Client: What are the two sequences?

Consultant: The target is a VapC family toxin from Alienimonas chondri, part of a type II toxin-antitoxin system; the sequence may be a single domain of it.
Target: MSGRTLIDASVLVAAFNARDPRHAACVRAVGQAASPALTTWPVLTEAFYLLRRYRGAVSKIIALVRKGDLSVEPPPPGFLDWYEAYAATYADREVDLADASLVRLAELRGVDTILTLDRKDFSVYRIGVTGAFRILPEDAD
The binder is a 66-residue minibinder.
Starting binder: DEEEDEAMNEIFDLLLEHGFEEAQRMIARMANDPGSSPAERRIARIQLDLMENPEAAERFFRKLEN

Computed backbone of the complex, before any changes:
Amino acid sequence: MSGRTLIDASVLVAAFNARDPRHAACVRAVGQAASPALTTWPVLTEAFYLLRRYRGAVSKIIALVRKGDLSVEPPPPGFLDWYEAYAATYADREVDLADASLVRLAELRGVDTILTLDRKDFSVYRIGVTGAFRILPEDAD
Amino acid sequence: DEEEDEAMNEIFDLLLEHGFEEAQRMIARMANDPGSSPAERRIARIQLDLMENPEAAERFFRKLEN
Repeated sequence: MSGRTLIDASVLVAAFNARDPRHAACVRAVGQAASPALTTWPVLTEAFYLLRRYRGAVSKIIALVRKGDLSVEPPPPGFLDWYEAYAATYADREVDLADASLVRLAELRGVDTILTLDRKDFSVYRIGVTGAFRILPEDAD
Repeated sequence: DEEEDEAMNEIFDLLLEHGFEEAQRMIARMANDPGSSPAERRIARIQLDLMENPEAAERFFRKLEN
């Protein structure tokens, strides 16, 4: 069970930005996650881009990876074919590639807990056929 | 706010270069020094509060320590 938490770019970015109103909740969520939290290369690319003006933030995320607190998982074989099919099942919305990478990782690892601020998207995405994400951090209400 | 961004960069530098307790003392000094800018004091206060309360937030900052 420990180390079975996925993390999205939104929570990473907010955890390194004290001006974000969700900063405290994201810091707590990352602190509570058992090491390692799992993420993917598309997510890391997005997070690094969004944090590029905070010179220490990227270095600190790299340190988290080095120390085993964050694990950046490669795409599985056939990921893009899987992505095209998966996105097609959501005709009413665009499925972001980074989001899809977390969905696939969740499926392959048997993980359902995700740290994300994008509740409207992740509440809709299914893991496999019927799996639902457990989304953290929860709002105070 | 560019001044708050710079304060945040300074705090990350402290965390990168020092252990948790030493960085905490330096951030506390920044938060309380009348010579610090208003931005520095505000950002340092936010981070200091999180470093000690709640415990989950403290665990995040301990993951960052050098």

Client: What does the site look like?

Consultant: It has a greasy side, with target Ala15, Phe16, Ala24, Val27 and Val30, and many positive charges, including target Arg19, Arg28, Arg53, Arg55, Lys60 and Lys67. The binder covers it mainly with helices 1 and 4, helped by helix 3. Structures and binding effects here are all calculated; none is measured. Each variant is compared with the template, the best design so far.

Client: Start with Pro54 to Asp, in the loop before helix 4. Is its effect on binding an increase, a decrease or no change?

Consultant: Increased, by a large predicted margin, so Asp54 joins the template. Pro54 only packs against target Arg28. Asp54 keeps that packing and adds a salt bridge to the same arginine. The likely reason is charge: an acid suits a basic residue better than a neutral ring does.

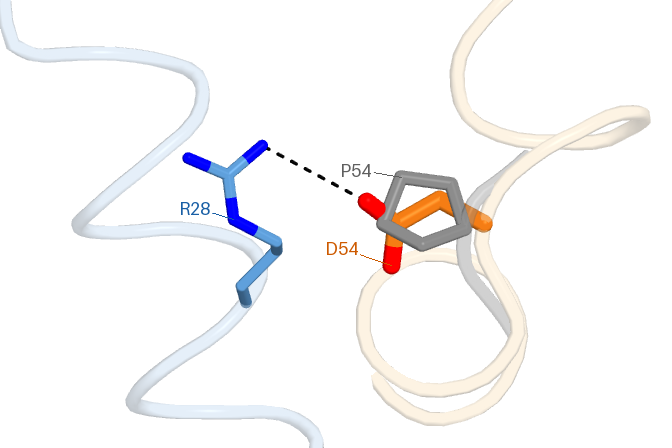
Pro54 to Asp beside target Arg28, with the old side chain in gray, the new one in orange and the target's residues in blue. Here and below, any dashes link polar atoms that lie close in one sampled model; some don't hold up in repeat predictions, and the text doesn't count them.

Client: Next, three changes together: Phe20 to Leu in helix 2, Gln47 to Phe in helix 3 and Lys63 to Arg in helix 4. Does affinity go up or down?

Consultant: Up, plainly, in the prediction, and all three carry forward. Residue 20 has no steady target contact before or after. Gln47 gives up a hydrogen bond to target His23, while Phe47 packs on target Ala18. Lys63 already hydrogen-bonds to the backbone of target Val30 and Ala33; Arg63 adds the backbone of Gly31 and packs there too. Arginine's larger polar group may help, but the three changes can't be separated.

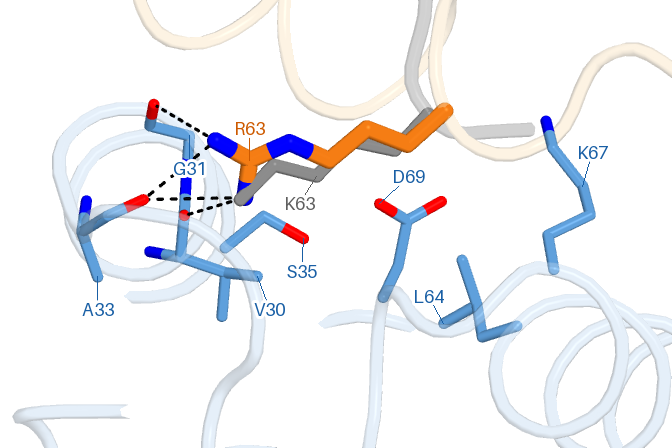
Lys63 to Arg, with target Val30, Gly31, Ala33 and Asp69 among the residues drawn.

Client: Is binding impaired by Arg59 to Ala, in helix 4?

Consultant: No, it's predicted to be about the same, and the template stays as it is. Arg59 hydrogen-bonds to the backbone of target Gly31 and packs on it. Ala59 loses the bond but keeps the packing, which suggests that this particular bond adds little.

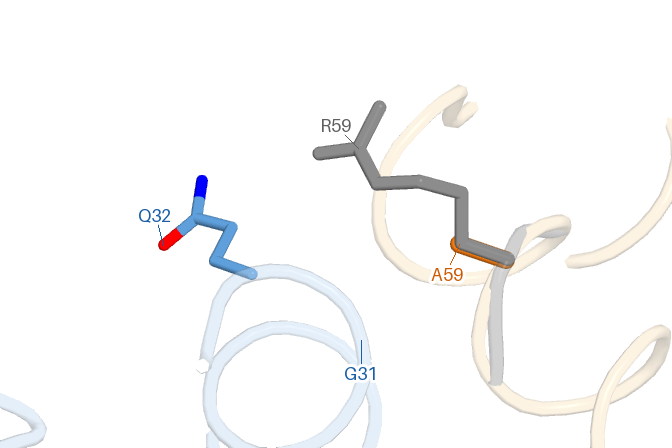
Arg59 to Ala, with target Gly31 and Gln32.

Client: Now helix 1, with Met8 to Trp, Asn9 to Lys and Asp13 to Trp in one variant. Increased, decreased or unchanged?

Consultant: Decreased, by a wide predicted margin, so the template stands. There, Met8 packs on target Asn17, Ala18, Arg19 and Tyr54, Asn9 hydrogen-bonds to the backbone of target Arg53 and Arg55, and Asp13 forms a salt bridge with Arg55. The model finds no reliable placement for the replacements. Trading an acid for Trp and adding a positive Lys near arginines probably hurts, though the share of each change is unknown.

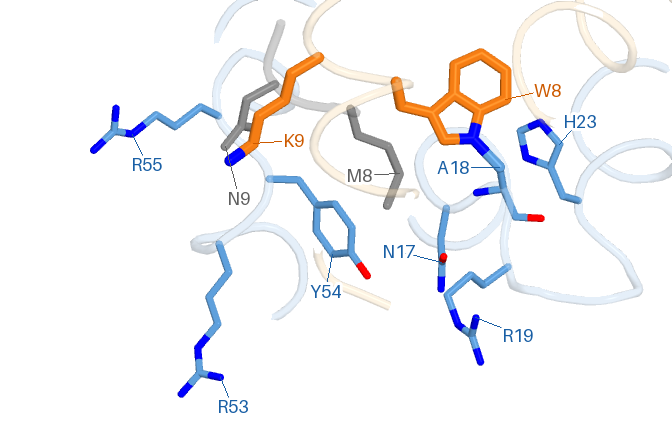
Met8 to Trp and Asn9 to Lys, with target Ala18, Arg19, Arg53, Tyr54 and Arg55 among the residues drawn.

Client: Asp5 to Leu, also in helix 1: up or down?

Consultant: Down, a plain predicted loss, and the template is kept. Asp5 forms salt bridges with target Arg19 and Arg53 and a hydrogen bond to Tyr54. Leu5 still packs on Arg53 and Tyr54 but can make none of those polar contacts. Binder Glu2 picks up a salt bridge with Arg53, which apparently doesn't make up for the missing charge.

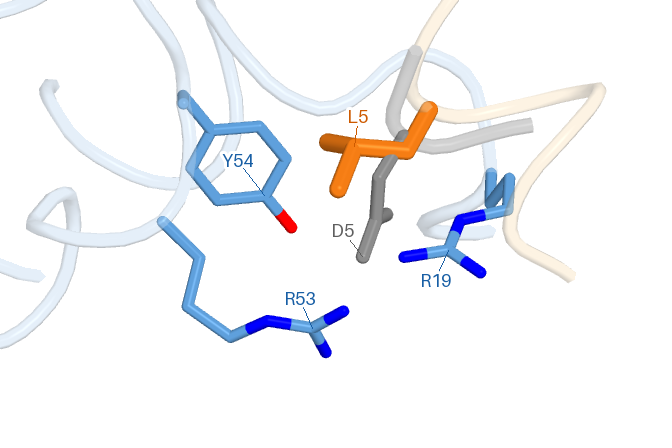
Asp5 to Leu, with target Arg19, Arg53 and Tyr54.

Client: Is binding impaired by Asp5 to Asn combined with Leu16 to Trp?

Consultant: Yes, severely, according to the prediction, so neither change is kept. Asn5 is close to Asp in size but has no charge to offer target Arg19 and Arg53. Leu16, further along helix 1, packs on target Lys60, and Trp is much bulkier. Either could be at fault: the modelled complex has no dependable position for the new side chains, and the pair isn't split.

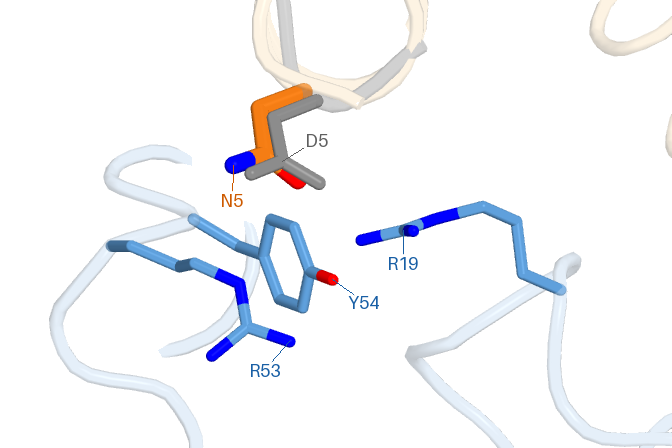
Asp5 to Asn, laid onto the template's pose, with target Arg19, Arg53 and Tyr54.

Client: Phe12 to Leu with Leu16 to Gln, both in helix 1. How would you classify that effect?

Consultant: Decreased, with a large predicted drop; the template is unchanged. Phe12 packs on target Phe16, Gly56 and Ala57, and Leu16 on Lys60. Leu12 is still greasy but smaller and not aromatic, while Gln16 is polar. Less greasy surface is a plausible cause, but the new contacts can't be read with any trust and the two changes come together.

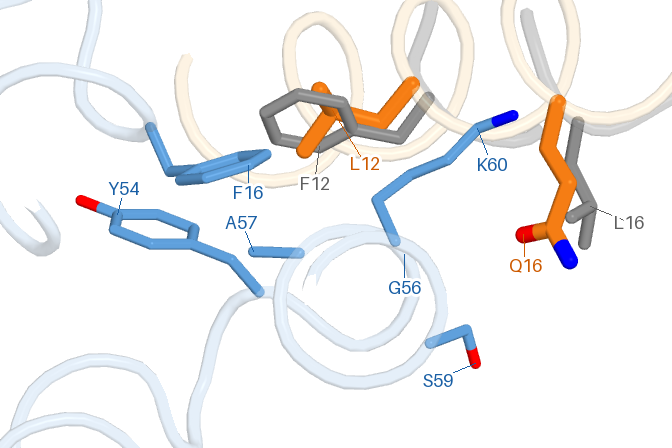
Phe12 to Leu and Leu16 to Gln, laid onto the template's pose, with target Phe16, Gly56, Ala57 and Lys60 among the residues drawn.

Client: Then Phe12 to Tyr, which keeps the ring, alongside Asp1 to Ser at the start of the chain. Which way does affinity move?

Consultant: Down, and by a lot, in the prediction, so the template holds. The whole binder shifts: Tyr12 now packs on target Trp41, away from its former partners. Binder Glu4 loses its salt bridge with target Arg19, and Asp5 loses the one with Arg53. Residue 1 makes only slight contact either way. Tyr's added hydroxyl may not suit the greasy spot under Phe12, but Asp1 to Ser isn't ruled out.

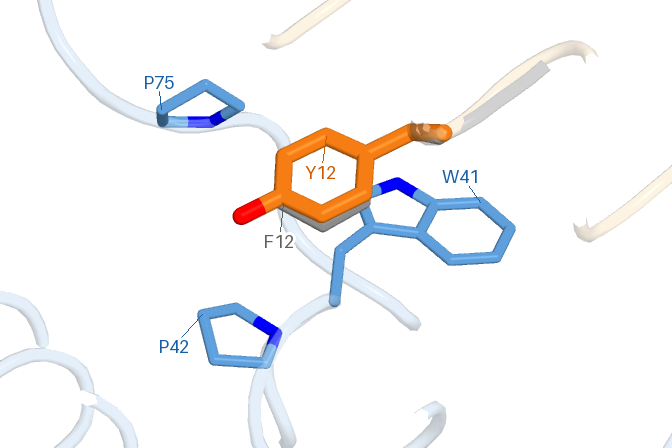
Phe12 to Tyr, with the template laid onto the new pose and target Trp41, Pro42 and Pro75 drawn.

Client: Is binding impaired by Asn9 to Val in helix 1?

Consultant: Yes, it's predicted to be weaker, and Asn9 stays. Asn9 hydrogen-bonds to the backbone of target Arg53 and Arg55 and packs on Tyr54 and Arg55. Val9 keeps only the packing on Tyr54. A greasy side chain can't replace those hydrogen bonds, which probably accounts for the loss.

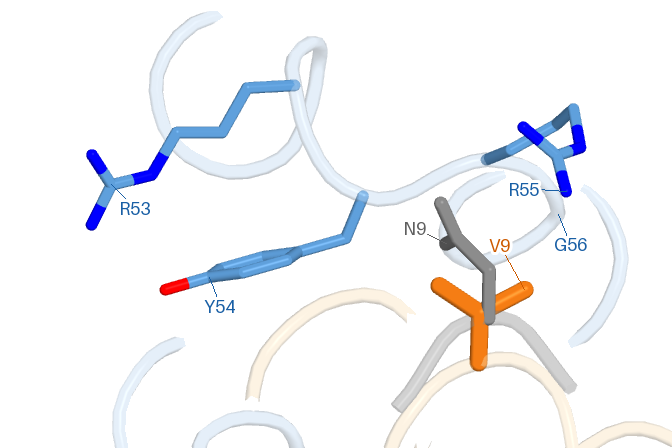
Asn9 to Val, with target Arg53, Tyr54, Arg55 and Gly56.

Client: Glu65 to Leu, in the loop after helix 4: increased, decreased or unchanged?

Consultant: Decreased, and strongly, in the prediction; the template keeps Glu65. Yet the one listed contact, a hydrogen bond from the binder's own backbone to target Lys67, is there both before and after. The contacts don't explain this result.

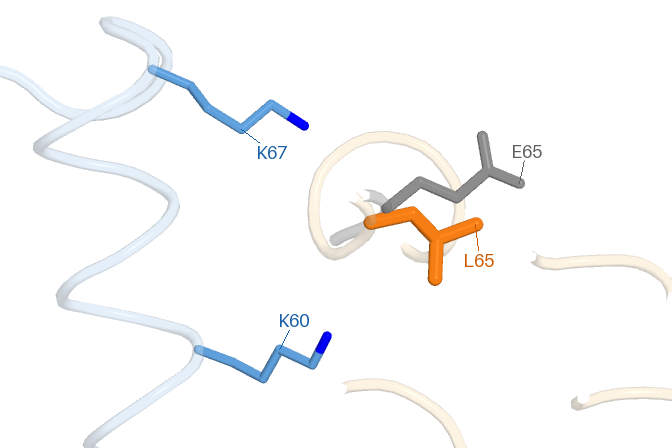
Glu65 to Leu, with target Lys60 and Lys67.

Client: Three more at once: Asp13 to Ile in helix 1, Phe47 to Met in helix 3 and Asp54 to Thr in the loop. Up or down?

Consultant: Down, far down, by the model's estimate, so all three are dropped. Asp13 pairs with target Arg55 and Asp54 with target Arg28; Ile and Thr carry no charge to do either. Phe47 packs on target Ala18, where Met is also greasy but not aromatic. Losing two acids is the likeliest cause, though the variant has no trustworthy pose and can't divide the blame.

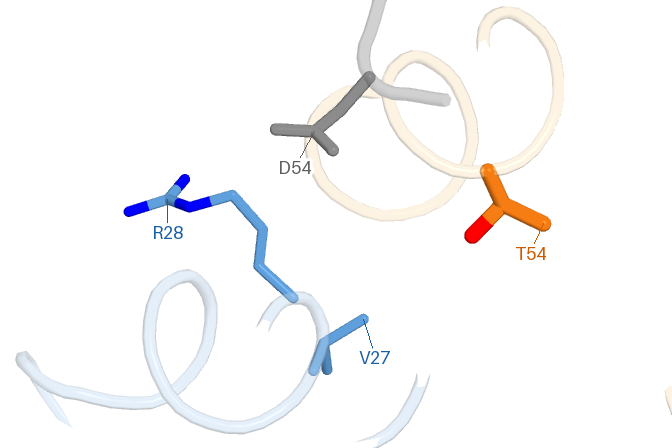
Asp54 to Thr, laid onto the template's pose, with target Val27 and Arg28.

Client: Does Ile43 to Tyr, in helix 3, impair binding?

Consultant: Yes, a plain predicted loss, and Ile43 remains. The new side chain actually touches more: Ile43 only grazes target Ala18 and Arg19, while Tyr43 packs firmly on both. Elsewhere, binder Glu4 loses its salt bridge with Arg19, and Phe12 loses its packing on target Gly56 and Ala57. The larger side chain perhaps gains its own contacts at its neighbors' expense.

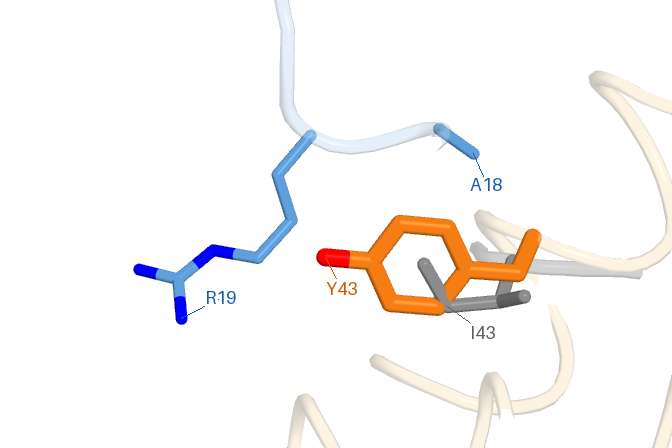
Ile43 to Tyr, with target Ala18 and Arg19.

Client: Classify this set: Leu16 to Val in helix 1, with Arg62 to Met and Arg63 to Asn in helix 4.

Consultant: Decreased, by a large predicted amount; the template stays put. Val16 still packs on target Lys60, and residue 62 makes slight contact with Lys67 in both versions. The clear difference is at 63: Asn63 loses the side chain's hydrogen bonds to the backbone of target Val30, Gly31 and Ala33, and the packing on Gly31 and Asp69. Only its own backbone's bond to Lys67 survives. Asn is shorter and uncharged, so it's the leading suspect, but not an isolated one.

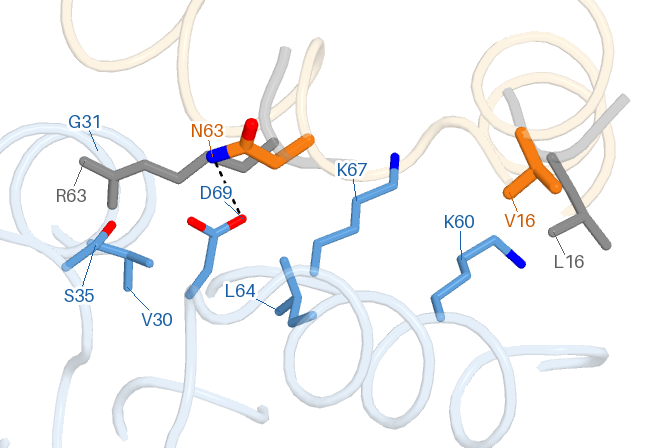
Arg63 to Asn and Leu16 to Val, with target Val30, Gly31, Lys60, Lys67 and Asp69 among the residues drawn.

Client: What about Glu6 to Asp in helix 1, with Phe61 to Lys and Arg62 to Lys in helix 4? Which direction?

Consultant: Down, again by a wide margin in the prediction, so none is adopted. Phe61 packs on target Val27, and a charged Lys is a poor match for that greasy residue. Glu6 forms a salt bridge with target Arg55; Asp keeps the charge on a shorter side chain. Arg62 has little contact to lose. The Phe61 change looks most costly, but with no settled pose that remains a guess.

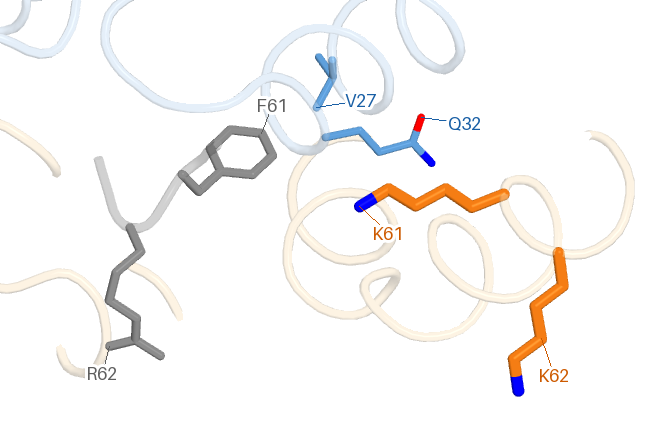
Phe61 to Lys and Arg62 to Lys, laid onto the template's pose, with target Val27 and Gln32.

Client: Is binding impaired by Phe60 to Leu, in helix 4?

Consultant: Yes, heavily, the prediction says, and this time a single change is responsible. Phe60 packs on target Ala15, Phe16, Val27 and Val30. Leu is greasy too, but smaller and without the aromatic ring, so it probably fills this pocket less well. The template keeps Phe60.

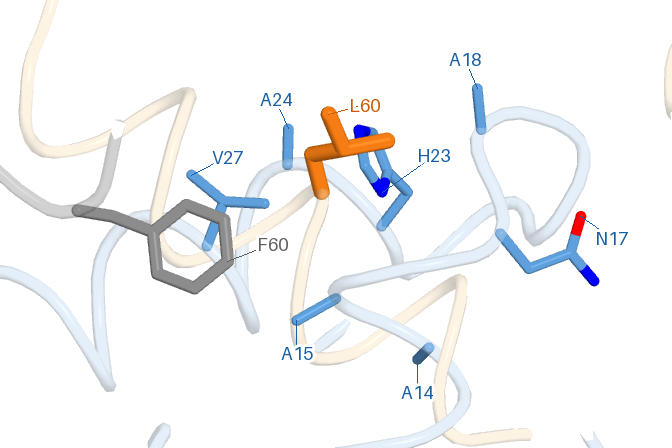
Phe60 to Leu, laid onto the template's pose, with target Ala15 and Val27 among the residues drawn.

Client: Met8 to Ile with Ile11 to Val, both in helix 1: increased, decreased or unchanged?

Consultant: Increased, a plain predicted gain, and both changes enter the template. Ile8 keeps the packing on target Ala18, Arg19 and Tyr54 but drops Asn17. Residue 11 has no steady target contact in either form. Binder Leu16 gains packing on target Ser59, while Ile46 loses Ala18 and Arg59 loses Gly31. With contacts both won and lost, the listing doesn't really account for the gain.

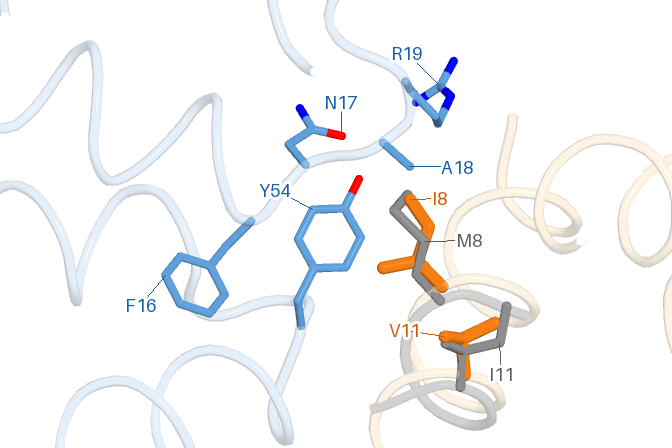
Met8 to Ile and Ile11 to Val, with target Asn17, Ala18, Arg19 and Tyr54 among the residues drawn.

Client: On that new template, Phe12 to Lys with Phe60 to Val. Up or down?

Consultant: Down, very far, in the prediction, and the template stands. Phe12 packs on target Phe16, Gly56 and Ala57, and Phe60 on Ala15, Phe16, Val27 and Val30. Lys puts a charge in a greasy area, and Val is much smaller than Phe. Both probably hurt, but they're tested together and the model can't place either one securely.

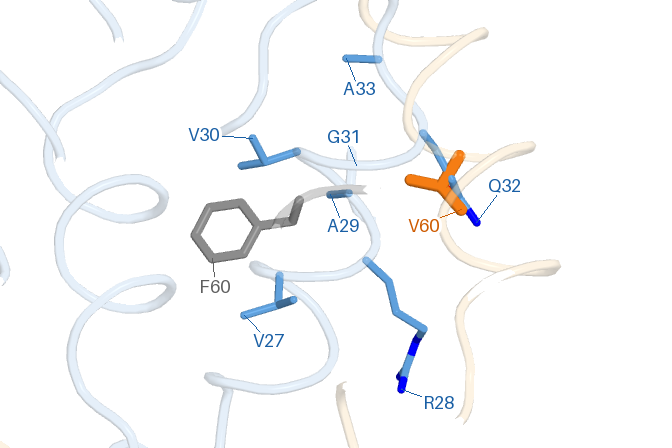
Phe60 to Val, laid onto the template's pose, with target Val27, Val30 and Gly31 among the residues drawn.

Client: So which design comes out best?

Consultant: The template that includes Ile8 and Val11. It also carries Leu20, Phe47, Asp54 and Arg63, and its predicted binding is far better than the starting design's.
Best design: DEEEDEAINEVFDLLLEHGLEEAQRMIARMANDPGSSPAERRIARIFLDLMENDEAAERFFRRLEN

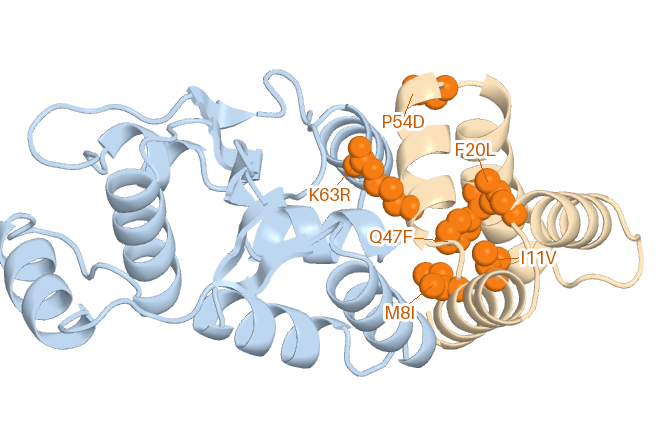
The whole final complex, with the target in pale blue, the binder in pale orange and the side chains that differ from the start as orange spheres.

Client: What does this target want from a binder?

Consultant: The predictions favor acids facing its arginines. Asp54 opposite target Arg28 is the clearest case, since that change is tested alone. Asp5, between Arg19 and Arg53, loses out to Leu alone and to Asn in a pair. Asp13, opposite Arg55, is only ever replaced within losing groups.

Client: And on the greasy side?

Consultant: Large aromatics. Phe60 is best left alone: Leu by itself is costly, and Val fails in a pair. Phe12 also looks important, as Leu, Tyr and Lys all do badly there, though always with a second change. At position 8, Ile appears in a winning pair and Trp in a losing trio, so a mid-sized greasy residue seems the safer choice.

Client: Which polar side chains matter?

Consultant: Asn9, which reaches the target's backbone at Arg53 and Arg55, and probably Arg63, which does the same at Val30, Gly31 and Ala33. Arg59 seems free to vary, at least to Ala.

Client: What should a designer avoid?

Consultant: Replacing the acids with neutral residues, putting Lys where Phe packs, and enlarging Ile43 to Tyr, which adds contacts there yet is predicted to weaken binding. Glu65 is also best kept, even though its contacts don't show why.